The target was the probable Fe(2+)-trafficking protein of Bordetella bronchiseptica.

Target sequence: MSRIVNCVKLKREAEGLDFPPYPGELGTRIWQQISKEAWEEWKQIQTRLVNENRLNLADARARKYLQQQMERFLFEDGTVEAQGYVPPSA

Starting antibody Fv, numbered sequentially along each chain (H: marks heavy, L: light, and target residues have no prefix): VH: QVQLVQSGAEVKKPGSSVKVSCKASGYNFADSFLHWVRQAPGQGLEWIGVISQLFDDTAYNQKFKGRATITADKSTSTAYMELSSLRSEDTAVYYCARLEMDDDSDPLPLDVWGQGTLVTVSS VL: QIQLTQSPSSLSASVGDRVTITCSASSSVNYMYWYQQKPGKAPKAWIYKTSNNESGVPSRFSGSGSGTDYTLTISSLQPEDFATYYCQQYENGLLTFGGGTKVEIK

Backbone model:
Amino acid sequence: MSRIVNCVKLKREAEGLDFPPYPGELGTRIWQQISKEAWEEWKQIQTRLVNENRLNLADARARKYLQQQMERFLFEDGTVEAQGYVPPSA
Amino acid sequence: QVQLVQSGAEVKKPGSSVKVSCKASGYNFADSFLHWVRQAPGQGLEWIGVISQLFDDTAYNQKFKGRATITADKSTSTAYMELSSLRSEDTAVYYCARLEMDDDSDPLPLDVWGQGTLVTVSS
Amino acid sequence: QIQLTQSPSSLSASVGDRVTITCSASSSVNYMYWYQQKPGKAPKAWIYKTSNNESGVPSRFSGSGSGTDYTLTISSLQPEDFATYYCQQYENGLLTFGGGTKVEIK
Repeated sequence: MSRIVNCVKLKREAEGLDFPPYPGELGTRIWQQISKEAWEEWKQIQTRLVNENRLNLADARARKYLQQQMERFLFEDGTVEAQGYVPPSA
Repeated sequence: QVQLVQSGAEVKKPGSSVKVSCKASGYNFADSFLHWVRQAPGQGLEWIGVISQLFDDTAYNQKFKGRATITADKSTSTAYMELSSLRSEDTAVYYCARLEMDDDSDPLPLDVWGQGTLVTVSS
Repeated sequence: QIQLTQSPSSLSASVGDRVTITCSASSSVNYMYWYQQKPGKAPKAWIYKTSNNESGVPSRFSGSGSGTDYTLTISSLQPEDFATYYCQQYENGLLTFGGGTKVEIK
């Protein structure tokens, strides 16, 4: 049985995750607001960030960097820029 | 070899606290969750809570919220569970156990368990 | 929080018997997990995601169910199967266990 969420990343209804990906408030927020599709996109980005930056996940700064990038990708899409504006030549 | 090794047995008085350690080896600490489960003598399994190794976020069984504190030290690959305000009913074997998520972000079972730590609370 | 009710709490059976253990959830869950525990040992993961046997678990064990009602079936009980079995669920990232079913030799 599929959950449907209003995915804040995709800005449409889509199939959600069956389970929170992390415990606590962060996992609950992702579970409630992020689709399976958007989460899979993040997982691919996370792997790339770890590999390309050679992150040592035992290092708290590396983990904070990942959490910050995750929150930006999932929840801050377009929120830093004017609503509805996309530069033609970015 | 994947292992979880726990600290030794403890005898405590009512009203005190206990802190049980769980040292992990042989796997990627960052992509797993460490759960704490206890079992009173002759009784069933009771979940206490969980810590995500990556972001140190936690969740607790409501029964233990306010008394249980789960932490981790990444430099030593060791997690801790502290239980305060101990009572005789807290006498149990305390286990740590690993959970990993599969590629679809669904939980796998608790597949690796520590050997257990007997905590005895008596006056 | 979801409660799991296992039935029976204990049973006596003979080698070769078909044994069925039930686990009922207080509200719908996506998957059920099962653990085997022998005296003095930590539990062992046995069935995951309702119907998948862990590595090394004999095919005589099978899990099934959906929604609120789940079963673990042993098609032909063997001497090494005498143990306590627990169901477990993971709804909303919170674990609960059933009360356990002790399977004893008759």

No experimental measurements stand behind these structures or binding outcomes; all were computed predictions.

Step 1 put alanine in place of H:Ser105, a CDR-H3 residue that hydrogen-bonded to the target's Trp39. Looking at this mutation, the predicted binding verdict was unfavorable, and the starting design stood. Alanine only grazed Leu17, Phe19 and Trp39. It has no hydroxyl, and the missing hydrogen bond was the likely cost in this setting.

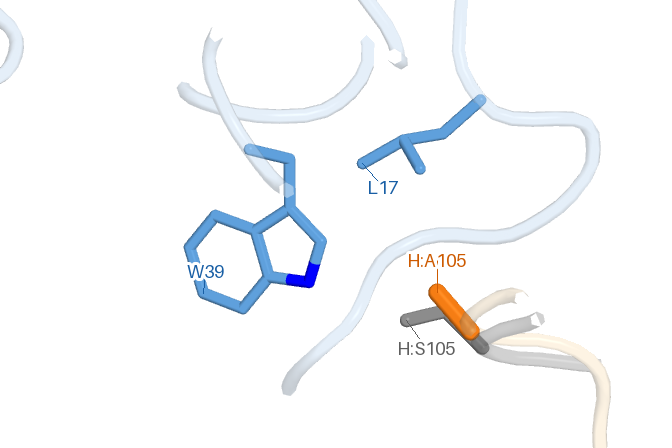
Alanine (new side chain, orange) in place of H:Ser105 (old side chain, gray), with the target's Leu17 and Trp39 in blue. The close-ups each come from a single predicted structure, whose polar contacts are dashed; only those that persist from model to model count as bonds in the text.

Step 2 put tyrosine in place of H:Ala59 in CDR-H2, where alanine brushed Pro23 and Gly24. Versus the starting design, the variant was predicted to bind far worse and was dropped. It could not be placed reliably on the target, so its contacts were unknown. Perhaps a large ring had no room so near the target's loop.

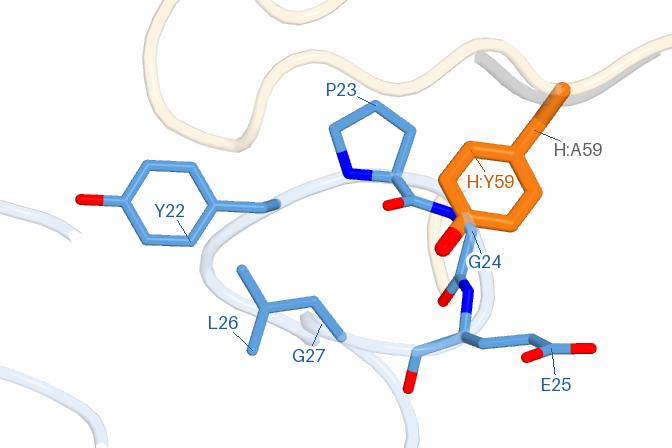
Tyrosine in place of H:Ala59, overlaid on the earlier pose beside target residues Tyr22 to Gly27.

Step 3 put lysine in place of L:Asn30, which lay against Asp18 and Phe19 from CDR-L1. The mutation seemed favorable to modelled binding, and the variant became the best design so far. Lysine kept both contacts and added a salt bridge to Asp18. A positive charge probably suited this spot, especially as the binder's own acidic H:Asp106 also sat near Asp18.

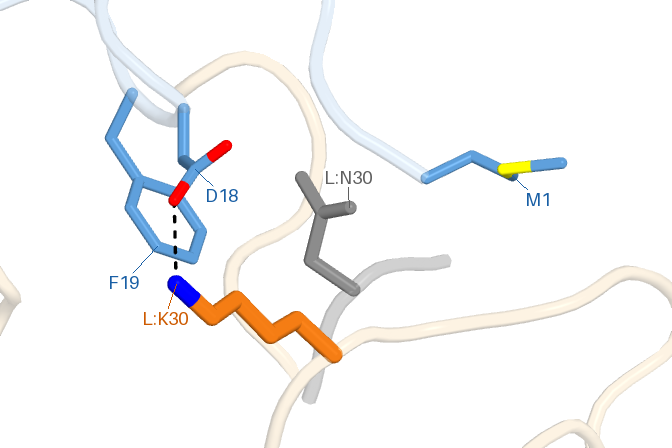
Lysine in place of L:Asn30, with the target's Met1, Asp18 and Phe19.

Step 4 put histidine in place of H:Phe33, a CDR-H1 ring resting on Tyr22 and Pro23. The variant gave a predicted affinity gain and was carried forward. Histidine hydrogen-bonded to the backbone of Pro21, which a phenyl ring cannot do. Among other shifts, H:Asp57 reached Tyr22 and H:Asp103 made a backbone hydrogen bond to Lys43, while L:Tyr90 left Phe19. Either the histidine's bond or this wider adjustment may have helped.

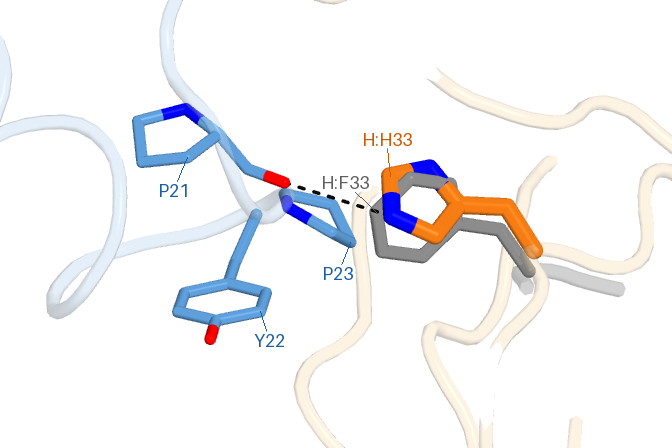
Histidine in place of H:Phe33, with the target's Pro21, Tyr22 and Pro23.

Step 5 put isoleucine in place of H:Ala30, which touched Leu57 from CDR-H1. Compared with the best design so far, it was predicted to enhance affinity, and it was kept along with L:Lys30 and H:His33. Isoleucine covered both Leu57 and Ala58, while H:Leu54 gave up Leu57 and L:Tyr90 returned to Phe19. The larger, branched side chain probably buried this nonpolar patch better than a methyl group could.

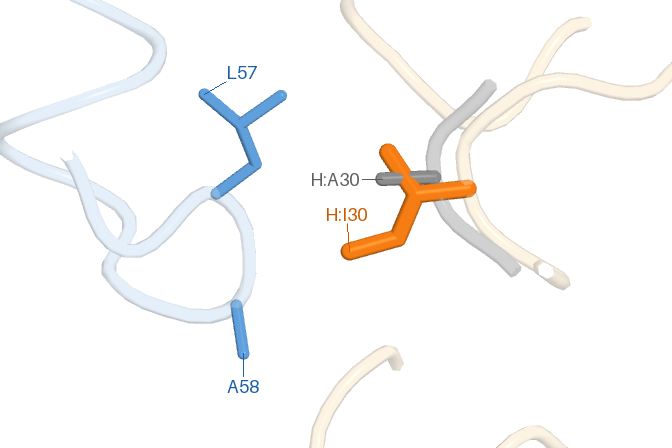
Isoleucine in place of H:Ala30, with the target's Leu57 and Ala58.

Step 6 put leucine in place of L:Asn53, a CDR-L2 residue with no lasting contact with the target. The computed binding verdict was neutral, and asparagine stayed. Leucine found no partner either, presumably because the target was out of reach.

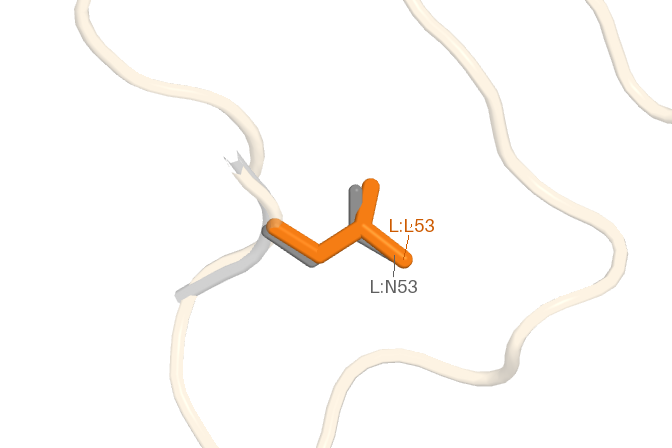
Leucine in place of L:Asn53, with no target residue near enough to show.

Step 7 again put alanine in place of H:Ser105, which still hydrogen-bonded to Trp39. Versus the best design so far, the variant was predicted to bind about equally well, and serine was retained. Alanine once more only skimmed Leu17, Phe19 and Trp39, and L:Tyr90 lost Phe19. The contacts did not explain the difference from step 1, but the hydroxyl's value appeared to depend on the rest of the design.

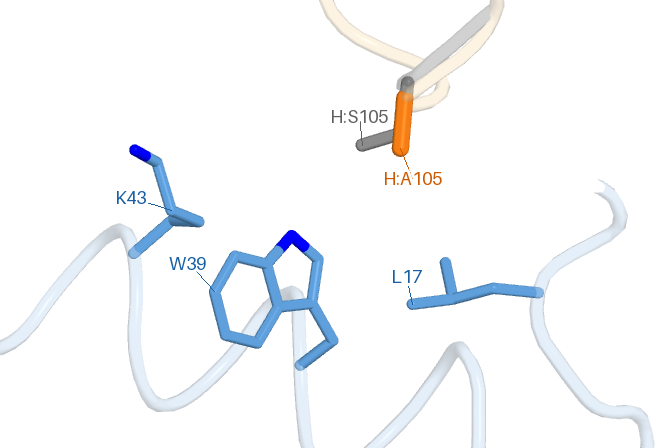
Alanine in place of H:Ser105, with the target's Leu17, Trp39 and Lys43.

Step 8 put lysine in place of H:Met101, a CDR-H3 residue in light contact with Phe19, Pro20 and Pro21. In the best design so far, this seemed strongly unfavorable to predicted binding, and it was discarded. No dependable bound structure emerged. Lysine is long and flexible like methionine, so the likelier trouble was its charge beside nonpolar rings.

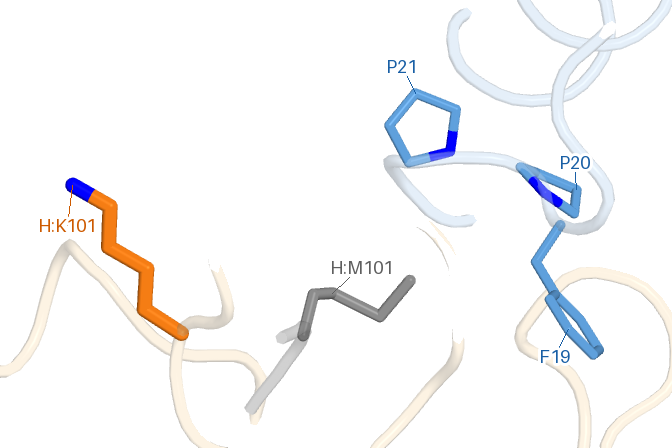
Lysine in place of H:Met101, overlaid on the earlier pose with the target's Phe19, Pro20 and Pro21.

Step 9 put tryptophan in place of the same H:Met101, at the edge of Phe19, Pro20 and Pro21. The variant gave a large predicted affinity loss, so methionine remained. Its position on the target was again uncertain. With both a charged and a bulky replacement faring badly, the site probably needed something slim and nonpolar, however light methionine's contacts looked.

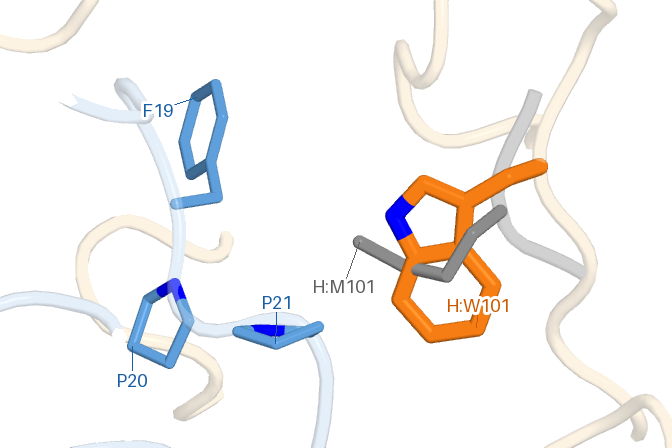
Tryptophan in place of H:Met101, overlaid on the earlier pose with the target's Phe19, Pro20 and Pro21.

Step 10 put leucine in place of H:Pro107, which sat against Phe19 from CDR-H3. Compared with the best design so far, it was predicted to reduce affinity and was not kept. Leucine still met Phe19, and CDR-H2 gained contacts with Tyr22, Gly24 and Leu26. However, H:Asp103 lost its bond to Lys43 and L:Lys30 came off Phe19. Proline restricts the backbone, so it may have held the loop in a shape that served its neighbors.

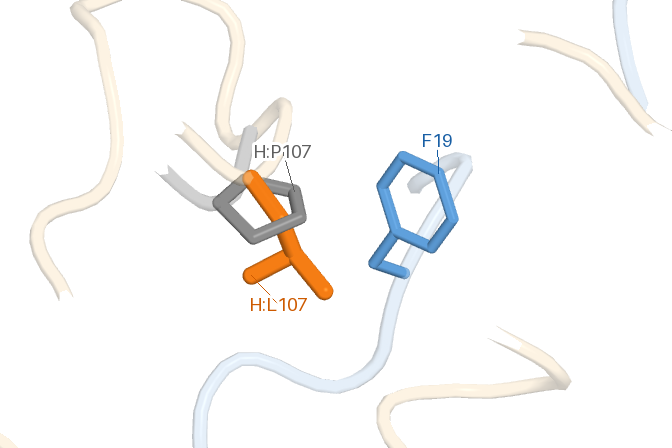
Leucine in place of H:Pro107, with the target's Phe19.

Step 11 put glycine in place of L:Tyr90, a CDR-L3 residue that leaned on Phe19. The predicted binding verdict was strongly unfavorable, and tyrosine stayed. There was no trustworthy complex to inspect. Removing the whole side chain plausibly left a hollow beside Phe19, and glycine may also have loosened the loop.

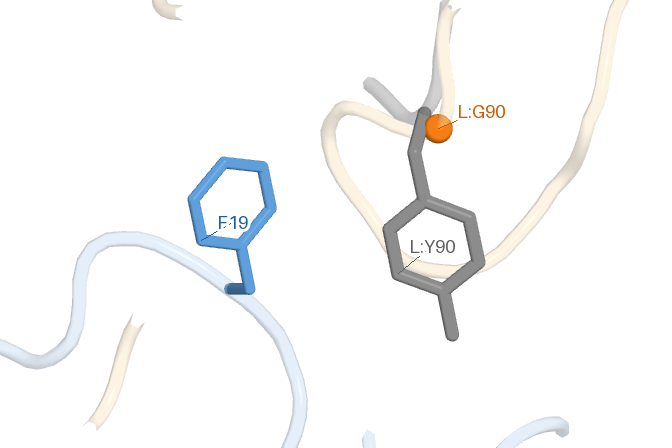
Glycine in place of L:Tyr90, overlaid on the earlier pose with the target's Phe19.

Step 12 put asparagine in place of L:Glu91, the next residue in CDR-L3, which had no consistent target contact. Versus the best design so far, it was expected to bind about as well and was not adopted. Asparagine did not engage the target either, which suggested that the charge here mattered little.

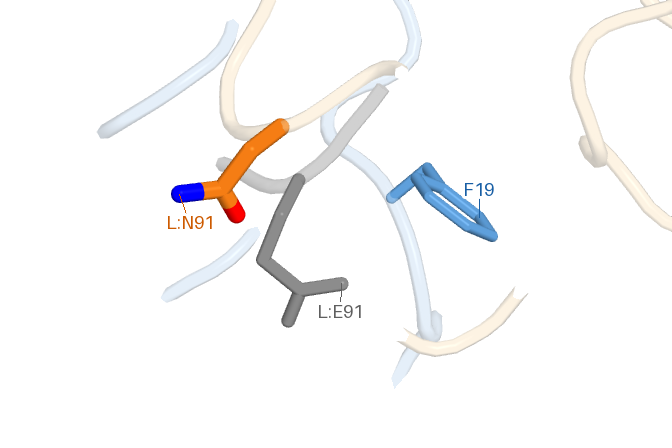
Asparagine in place of L:Glu91, with the target's Phe19.

Step 13 put glutamate in place of H:Ser52, which touched Pro23 from CDR-H2. The mutation seemed inconsequential for modelled binding, so serine remained. Glutamate reached Tyr22 as well as Pro23, and its loop neighbors picked up Leu57, Leu26 and the Gly24 backbone. Meanwhile H:Ile30 lost Ala58 and L:Tyr90 lost Phe19, so the gains and losses may have cancelled.

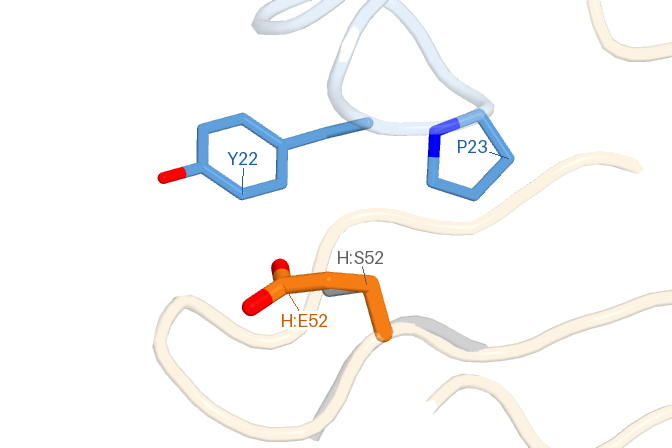
Glutamate in place of H:Ser52, with the target's Tyr22 and Pro23.

Step 14 put tryptophan in place of H:His33, which by then only grazed Pro21, Tyr22 and Pro23. The variant came out near parity in predicted affinity, and histidine was retained. Tryptophan lay more fully against that stretch, but the bond from H:Asp103 to Lys43 disappeared. Since phenylalanine had also lain against this loop and ranked below histidine, ring contact alone did not appear to decide the position.

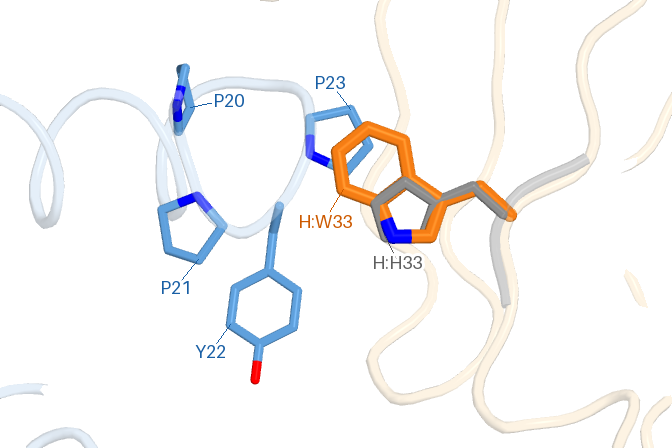
Tryptophan in place of H:His33, with target residues Pro20 to Pro23.

Step 15 put asparagine in place of H:Asp57, a CDR-H2 residue in contact with Tyr22, Pro23 and Leu26. Compared with the best design so far, it was predicted to roughly preserve affinity, and aspartate stayed. Asparagine kept Tyr22 and Pro23, though not Leu26. The two side chains are similar in shape, so the negative charge was probably dispensable.

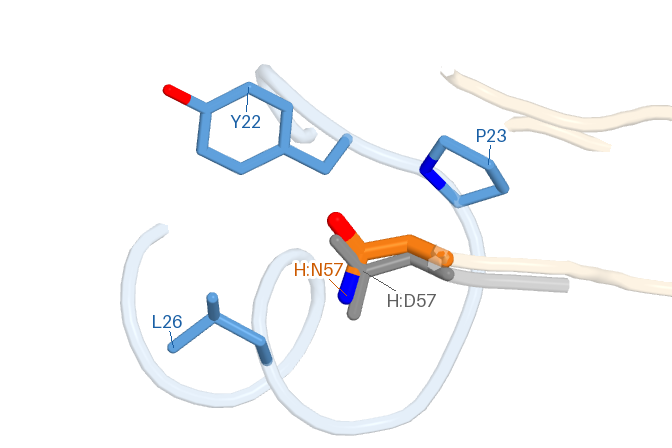
Asparagine in place of H:Asp57, with the target's Tyr22, Pro23 and Leu26.

Step 16 put asparagine in place of L:Tyr90, the CDR-L3 ring beside Phe19. The computed binding verdict was strongly unfavorable, and the variant was set aside. As with glycine, no reliable binding arrangement was found. Tyrosine's contact with Phe19 had lapsed in other steps without such harm, so its ring may also have supported the binder's own loops.

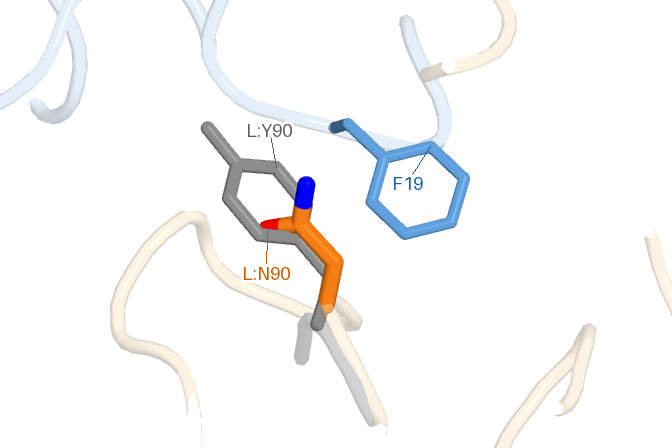
Asparagine in place of L:Tyr90, overlaid on the earlier pose with the target's Phe19.

Step 17 put glutamine in place of H:Phe55, a CDR-H2 residue nestled against Tyr22 and the helical residues Arg63, Leu66, Gln67 and Met70. Versus the best design so far, it was predicted to bind worse, and phenylalanine stayed. Glutamine met only Tyr22 and Leu26, while H:Leu54 lost its backbone hydrogen bond to Arg63 and L:Tyr90 left Phe19. A flexible amide probably could not fill the largely nonpolar space between loop and helix as the ring had.

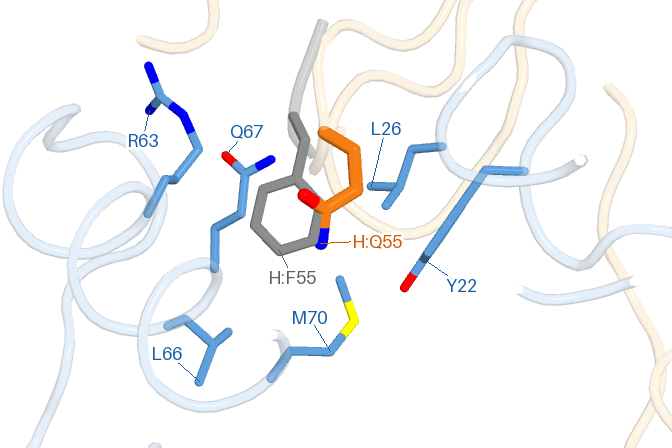
Glutamine in place of H:Phe55, with the target's Tyr22, Leu26, Arg63, Leu66, Gln67 and Met70.

The best design overall was that of step 5, with lysine in place of L:Asn30, histidine in place of H:Phe33 and isoleucine in place of H:Ala30. It was predicted to bind far better than the start, and its interface was modelled with confidence.

Final sequence: VH: QVQLVQSGAEVKKPGSSVKVSCKASGYNFIDSHLHWVRQAPGQGLEWIGVISQLFDDTAYNQKFKGRATITADKSTSTAYMELSSLRSEDTAVYYCARLEMDDDSDPLPLDVWGQGTLVTVSS VL: QIQLTQSPSSLSASVGDRVTITCSASSSVKYMYWYQQKPGKAPKAWIYKTSNNESGVPSRFSGSGSGTDYTLTISSLQPEDFATYYCQQYENGLLTFGGGTKVEIK

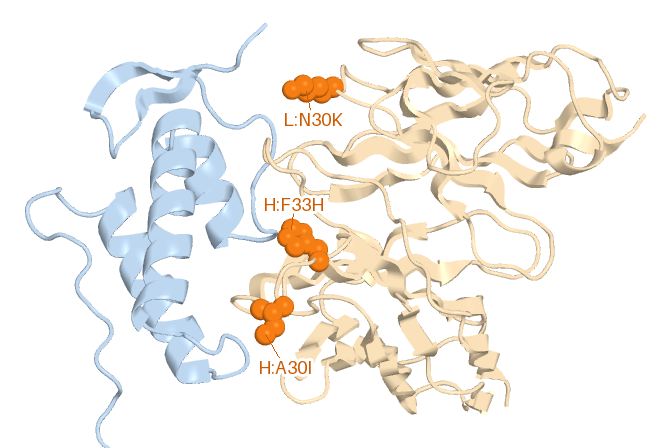
The whole final complex, with the target pale blue, the binder pale orange and the side chains of L:Lys30, H:Ile30 and H:His33 as orange spheres.

The predictions favored a binder that gripped the target's loop from Asp18 to Pro23 and reached across to Leu57 and the helix bearing Arg63. Phe19 was surrounded by residues including L:Tyr31, L:Tyr90 and H:Pro107. Here the preferences were a large aromatic at L:90, a rigid proline at H:107, a slim nonpolar side chain at H:101 and a positive charge at L:30 facing Asp18. Further along, they were histidine at H:33 near Pro21, with tryptophan about as good, a hydrophobic ring at H:55 between Tyr22 and the helix, and a branched hydrophobic residue at H:30 over Leu57 and Ala58. Serine was the safer choice at H:105, although its advantage depended on context.

The predictions disfavored charge or bulk at H:101, a large ring at H:59, small residues at L:90, a polar amide at H:55 and leucine at H:107. The mutations tried at H:52, H:57, L:53 and L:91 made little difference. Added contacts did not by themselves improve predicted binding, so each mutation had to be weighed against what it disturbed elsewhere.